# Refining a minibinder against a bacterial DUF2442 protein

The target, a bacterial DUF2442 domain-containing protein: MPSCVKVLNVSPNGVRLSVKGREHFLPYDEFPWFQNARLAEIQRVQLLHGRHLYWDRLDVDLDLDSLDQPAHYPLTYR

The starting binder, 74 residues long: GKKLSEEEIKEILIEMAKPRIEELKKEHKNAKRFELEFKFQDFGDRLPFSARIFKVDENGEKTYVGVVDGRLRV

The site combines acidic target residues (D29, E30, D59, D61, D63) with ring-bearing ones (F31, P32, W33, H52, H72, Y73). The binder meets it mainly through three strands, with further contacts from its first helix. All structures and binding outcomes here come from computation, and none from experiment. Each step modifies the baseline, meaning the best design so far.

## Step 1: E8D + R71K + R73L

With E8D + R71K + R73L, the design is predicted to bind far worse, so the baseline stays. Both strand 3 arginines form salt bridges with target E30 and pair their backbones with target H72. Lysine keeps its bridge but loses the hydrogen bonds to the target backbone, while leucine only grazes the surface, and the binder shifts. Binder position 8 makes no lasting contact, so the arginine losses are the likelier cause, although no substitution is isolated.

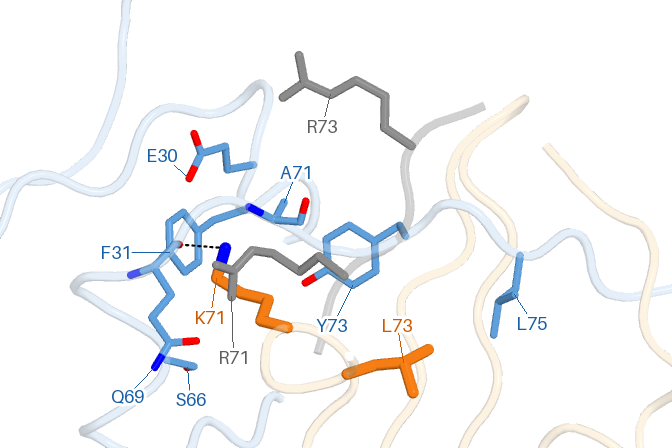
R71K + R73L near target E30, F31, S66, Q69 and Y73, with old side chains in gray, new ones in orange and target residues in blue. In every panel, a dashed line is a polar contact in that particular model; the discussion ignores those that don't recur across predictions.

## Step 2: Y64V

Y64V gives a better predicted binder and becomes the baseline. On strand 3, valine keeps the backbone hydrogen bond to target H49 but gives up tyrosine's hydrogen bonds to target H52 and D61. Elsewhere, binder K39 gains a salt bridge with target D59, while binder residues 71 to 73 lose contacts with target H72. These changes, mostly losses, do not readily explain the improvement.

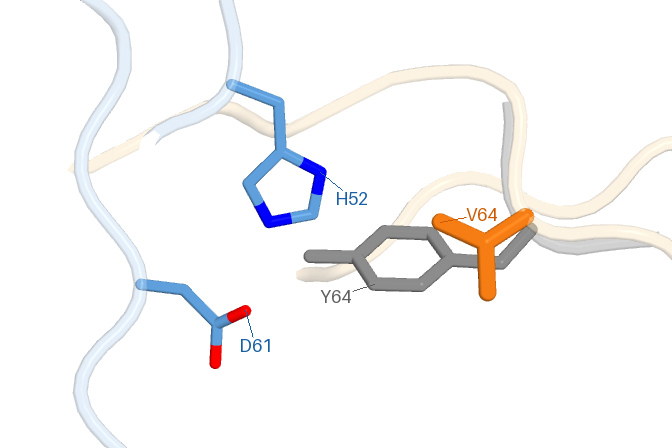
Y64V beside target H52 and D61.

## Step 3: Q41M + R52L

By the model, Q41M + R52L is far less likely to bind, and it is dropped. In the baseline, binder Q41 on strand 1 hydrogen-bonds to target W33, and binder R52 on strand 2 forms salt bridges with target D59 and D61. The variant cannot be placed reliably, so its contacts are unknown. Nonpolar side chains probably leave these polar partners unsatisfied, but either substitution could be responsible.

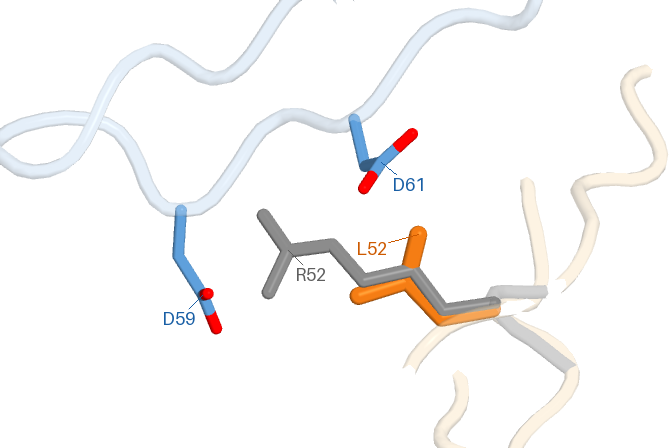
R52L near target D59 and D61, with the old binder laid onto the new pose.

## Step 4: D69Y + R71Q

D69Y + R71Q makes a much poorer predicted binder and is set aside. Binder D69, on strand 3, hydrogen-bonds to target S66 and the backbone of target D63, and binder R71 pairs with target E30. In the variant, tyrosine lies against target F31, L62 and Y73, and both new residues form backbone bonds with target L75. The binder moves, losing its helix contacts with target R51. The new packing apparently cannot make up for the original polar arrangement.

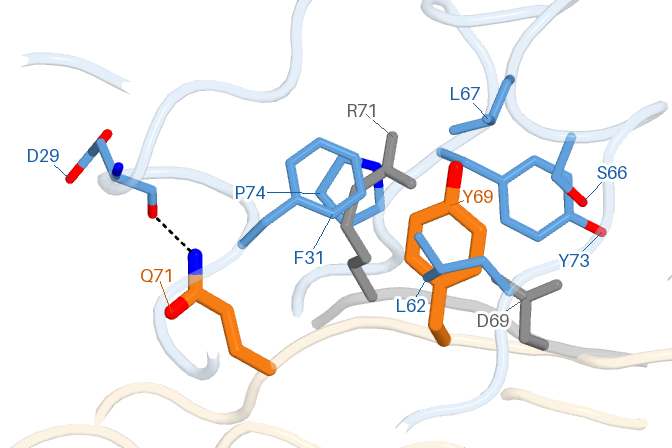
D69Y + R71Q among target D29, F31, L62, S66, Y73 and P74.

## Step 5: K55E + R73K

K55E + R73K is predicted to bind about as well as the baseline, which is retained. Binder position 55, on strand 2, has no stable target contact in either form. Lysine at 73 lacks arginine's salt bridges with target D29 and E30, but it rests on target Y73, and backbone pairing with target H72 returns. The gains and losses may cancel.

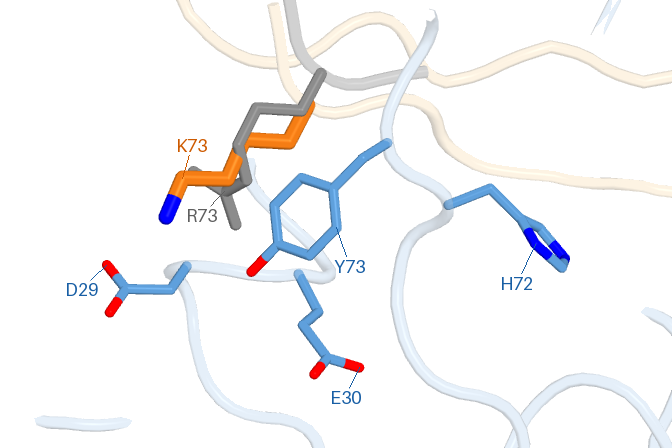
R73K with target D29, E30, H72 and Y73.

## Step 6: K2R + L4V + S50R

The design carrying K2R + L4V + S50R is predicted to bind better, and all three substitutions are carried forward. On strand 2, serine hardly reaches target D61, whereas arginine lies against it and forms a salt bridge, as binder K39 loses its own bridge there. Binder residue 4 moves its contact from target L75 to P74, and binder R2 brushes both. Binder residues 71 to 73 also regain their contacts with target H72. Extra positive charge suits this acidic patch, but the gain belongs to the combination.

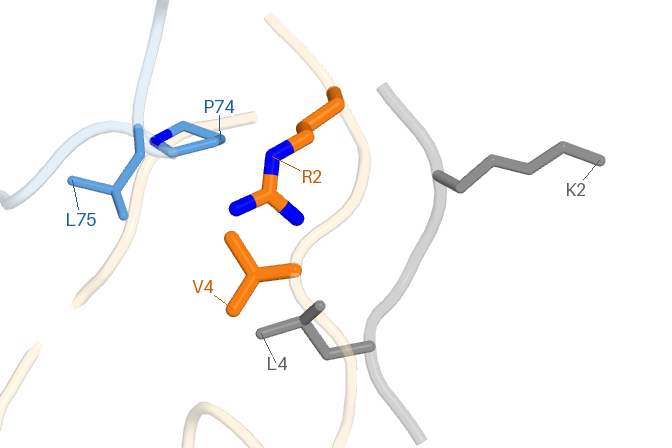
L4V and K2R beside target P74 and L75.

## Step 7: I9A + R50S + G66S

I9A + R50S + G66S is a far poorer predicted binder and is not kept. No dependable binding arrangement emerges. Serine at binder position 50 cannot form arginine's salt bridge with target D61, while binder G66 on strand 3 only skims target H52 in the baseline. Binder I9, in helix 1, has no regular target contact, so any harm from shortening it would presumably act through the binder's own fold.

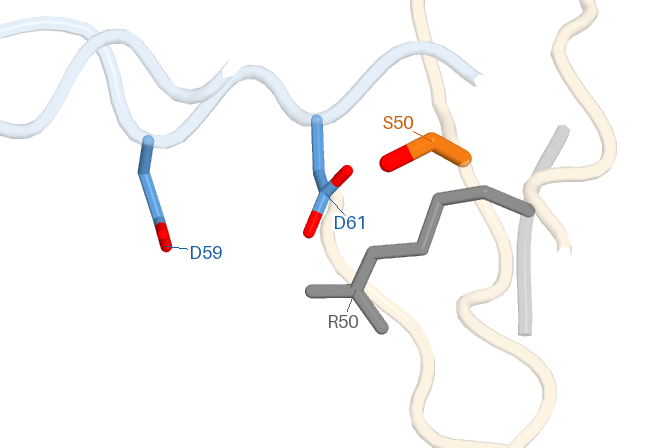
R50S near target D59 and D61.

## Step 8: V64Q + L72I

V64Q + L72I leaves the design much less likely to bind, by the model, and the baseline holds. Both positions lie on strand 3, where binder V64 makes a backbone hydrogen bond to target H49 and binder L72 rests against target H72. The variant's placement is too uncertain to read, and the old contacts do not explain so large a drop.

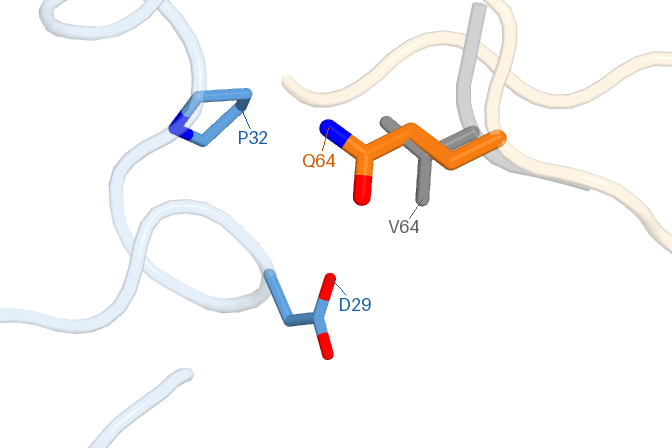
V64Q with target D29 and P32, the old binder superimposed on the new pose.

## Step 9: V64L + D69K

With V64L + D69K, the design is predicted to bind far worse, and both substitutions are discarded. The model finds no convincing complex. Leucine could in principle keep the backbone bond to target H49. Lysine, however, reverses the charge at binder position 69, and its side chain cannot accept a hydrogen bond from target S66 or the D63 backbone. Chemistry makes it the stronger suspect, though this pair cannot settle the question.

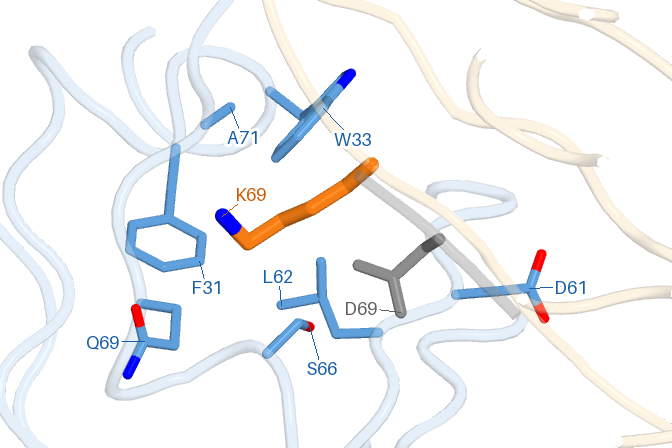
D69K amid target F31, W33, D61, L62 and S66.

## Step 10: R46L + P48A

R46L + P48A is more likely to bind, by the model, and becomes the new baseline. On strand 2, binder position 46 trades a hydrogen bond to the backbone of target Y28 for packing against target E30 and P32. Alanine at 48 keeps proline's contact with target W33 but not with P32. Binder R71 now reaches that tryptophan too, and binder R71 and R73 gain hydrogen bonds to the target backbone at E30 and D29, respectively. Together, a nonpolar residue and a small neighbour may fit this ring-rich patch more closely.

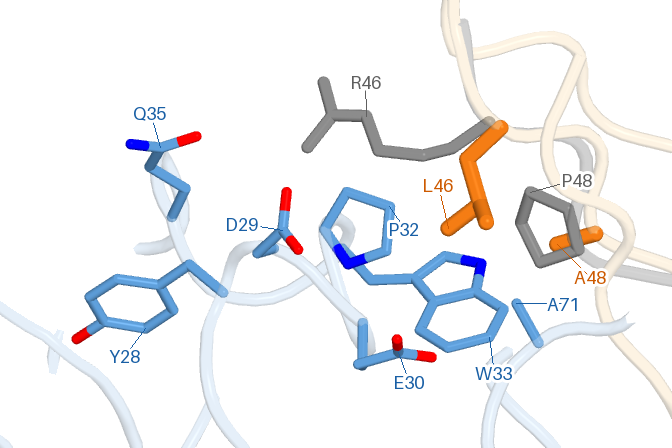
R46L + P48A against target Y28, E30, P32 and W33.

## Step 11: R50S + G66S

Predicted binding is essentially unchanged by R50S + G66S, so the baseline stays. Binder position 50 loses its salt bridge with target D61, but binder K39 forms one, perhaps compensating. The new serine at binder position 66 only brushes target R51 and H52. Tolerance of this pair points to I9A as the trouble in step 7, with the caution that the baseline has changed since then.

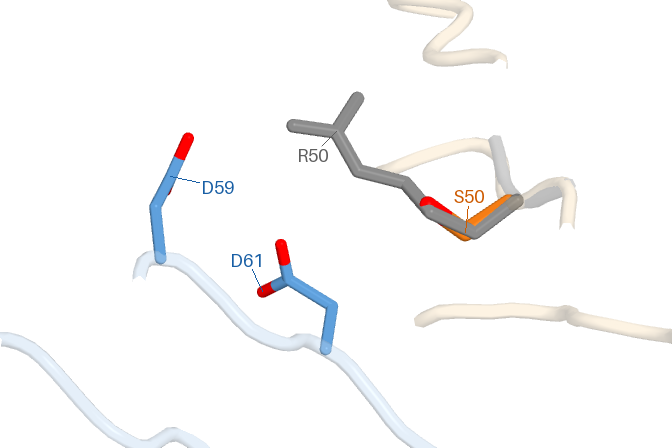
R50S alongside target D59 and D61.

## Step 12: R20W + R50Y

R20W + R50Y yields a much poorer predicted binder and is rejected. Binder R20, in helix 1, sits close to the like-charged target R51 but also forms a salt bridge with target D63. Tryptophan still touches target R51, and tyrosine still touches target D61, yet both arginines' salt bridges are gone. Since position 50 tolerates serine in step 11, losing R20 may matter more, although tyrosine's bulk could also contribute.

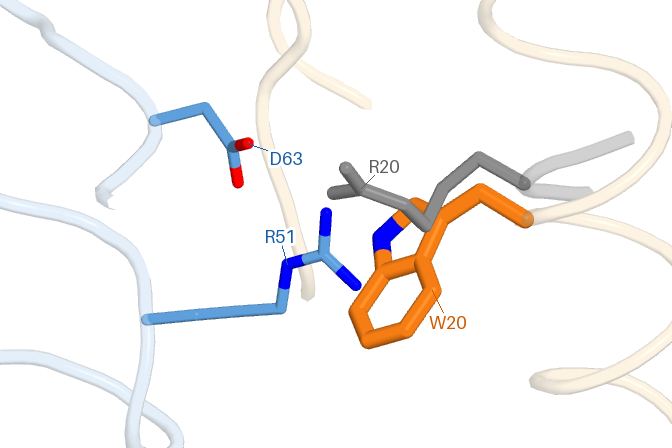
R20W next to target R51 and D63.

## Step 13: F43I + V67Q + V74M

The F43I + V67Q + V74M variant is predicted to bind far worse and goes no further. In the binder's loops, isoleucine preserves contact with target P32 and W33, and residue 74 remains at the fringe of target P74. On strand 3, glutamine adds a hydrogen bond to target H52 and leans on target D61 instead of D63. Binder R52 and R20 lose their packing on target D61 and R51, respectively. Glutamine may disturb this cluster, or the phenylalanine ring may be missed.

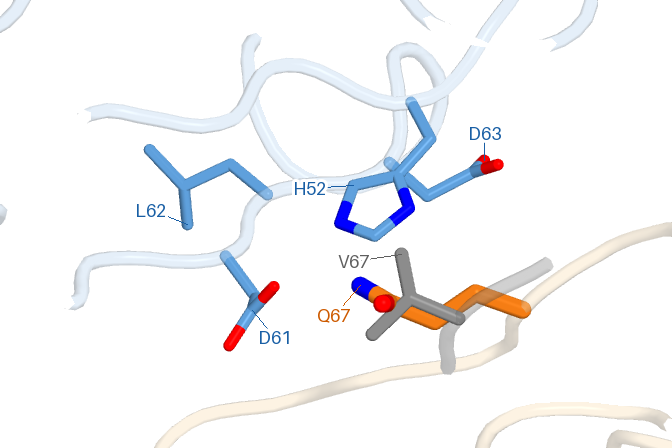
V67Q among target H52, D61, L62 and D63.

## Step 14: R50H

R50H is about as likely to bind as the baseline, by the model, and arginine stays. Histidine still lies against target D61 but forms no salt bridge. In agreement with step 11, this single substitution suggests that the bridge from binder position 50 is dispensable in this baseline.

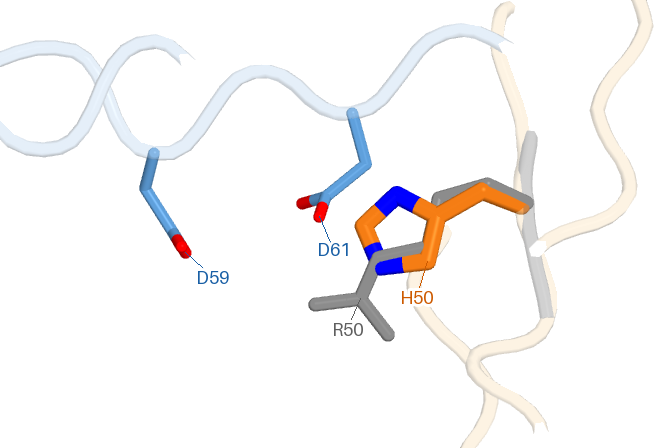
R50H beside target D59 and D61.

## Step 15: V65E + L72Y

V65E + L72Y is a comparable predicted binder and is not adopted. On strand 3, binder residue 65 scarcely meets target H49 in either form, and tyrosine covers target H72 as leucine does. Binder V67 adds a contact with target D61. Both substituted positions appear to allow some variety.

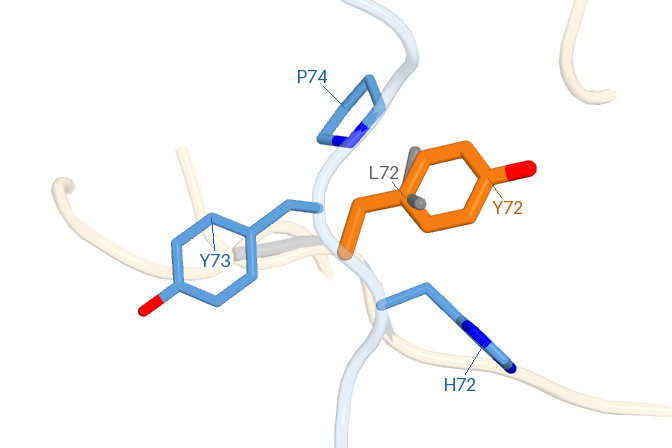
L72Y with target H72, Y73 and P74.

## Step 16: D69K

D69K alone is predicted to bind far worse, leaving the baseline in place. Lysine still touches target L62, but the hydrogen bonds to target S66 and the D63 backbone disappear, and the binder shifts. This substitution could therefore account for the drop in step 9. Although the site is acidic overall, this spot seems to need a short hydrogen-bond acceptor more than another positive charge.

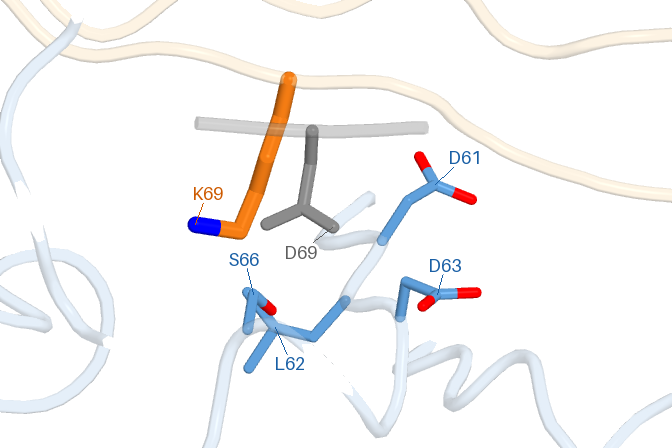
D69K near target D61, L62, D63 and S66.

## The resulting design

The best design is the baseline from step 10: GRKVSEEEIKEILIEMAKPRIEELKKEHKNAKRFELEFKFQDFGDLLAFRARIFKVDENGEKTVVGVVDGRLRV

It carries K2R + L4V + R46L + P48A + S50R + Y64V. It is predicted to bind far better than the starting design, and its interface is modelled with confidence.

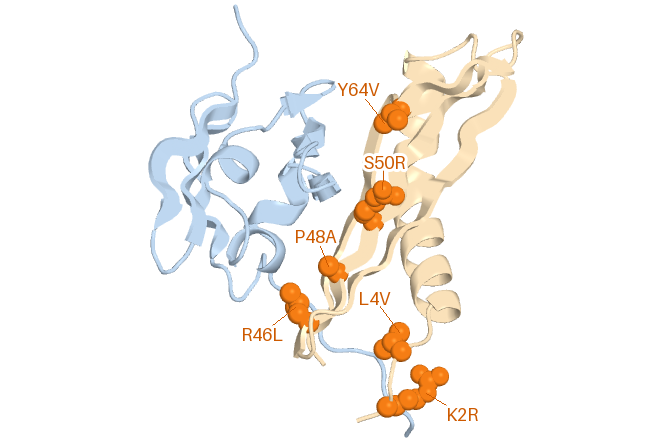
The final complex, with the target in pale blue, the binder in pale orange and side chains that differ from the start as orange spheres.

## What this target wants from a binder

The predictions favor aspartate at binder position 69, hydrogen-bonded to target S66 and the D63 backbone. They also favor basic residues facing the target's acids: binder K39 and R52 at the D59 and D61 patch, binder R20 at target D63, and binder R71 and R73 at target E30. Support for these comes from contacts and combined substitutions, so their individual importance is less certain. Position 73 tolerates lysine, and position 50 can do without its charge.

Around target P32 and W33, the favored arrangement is binder F43, L46 and a small A48, with a hydrogen bond from binder Q41. Along the binder's strand 3, the predictions prefer valine to tyrosine at 64, retain a compact valine at 67, and accept leucine or tyrosine at 72.

Above all, the predictions argue against lysine at binder position 69. More tentatively, they discourage nonpolar replacements for binder R20, R52 and R73, glutamine at 64 or 67, and trimming binder I9, even though it lies outside the interface.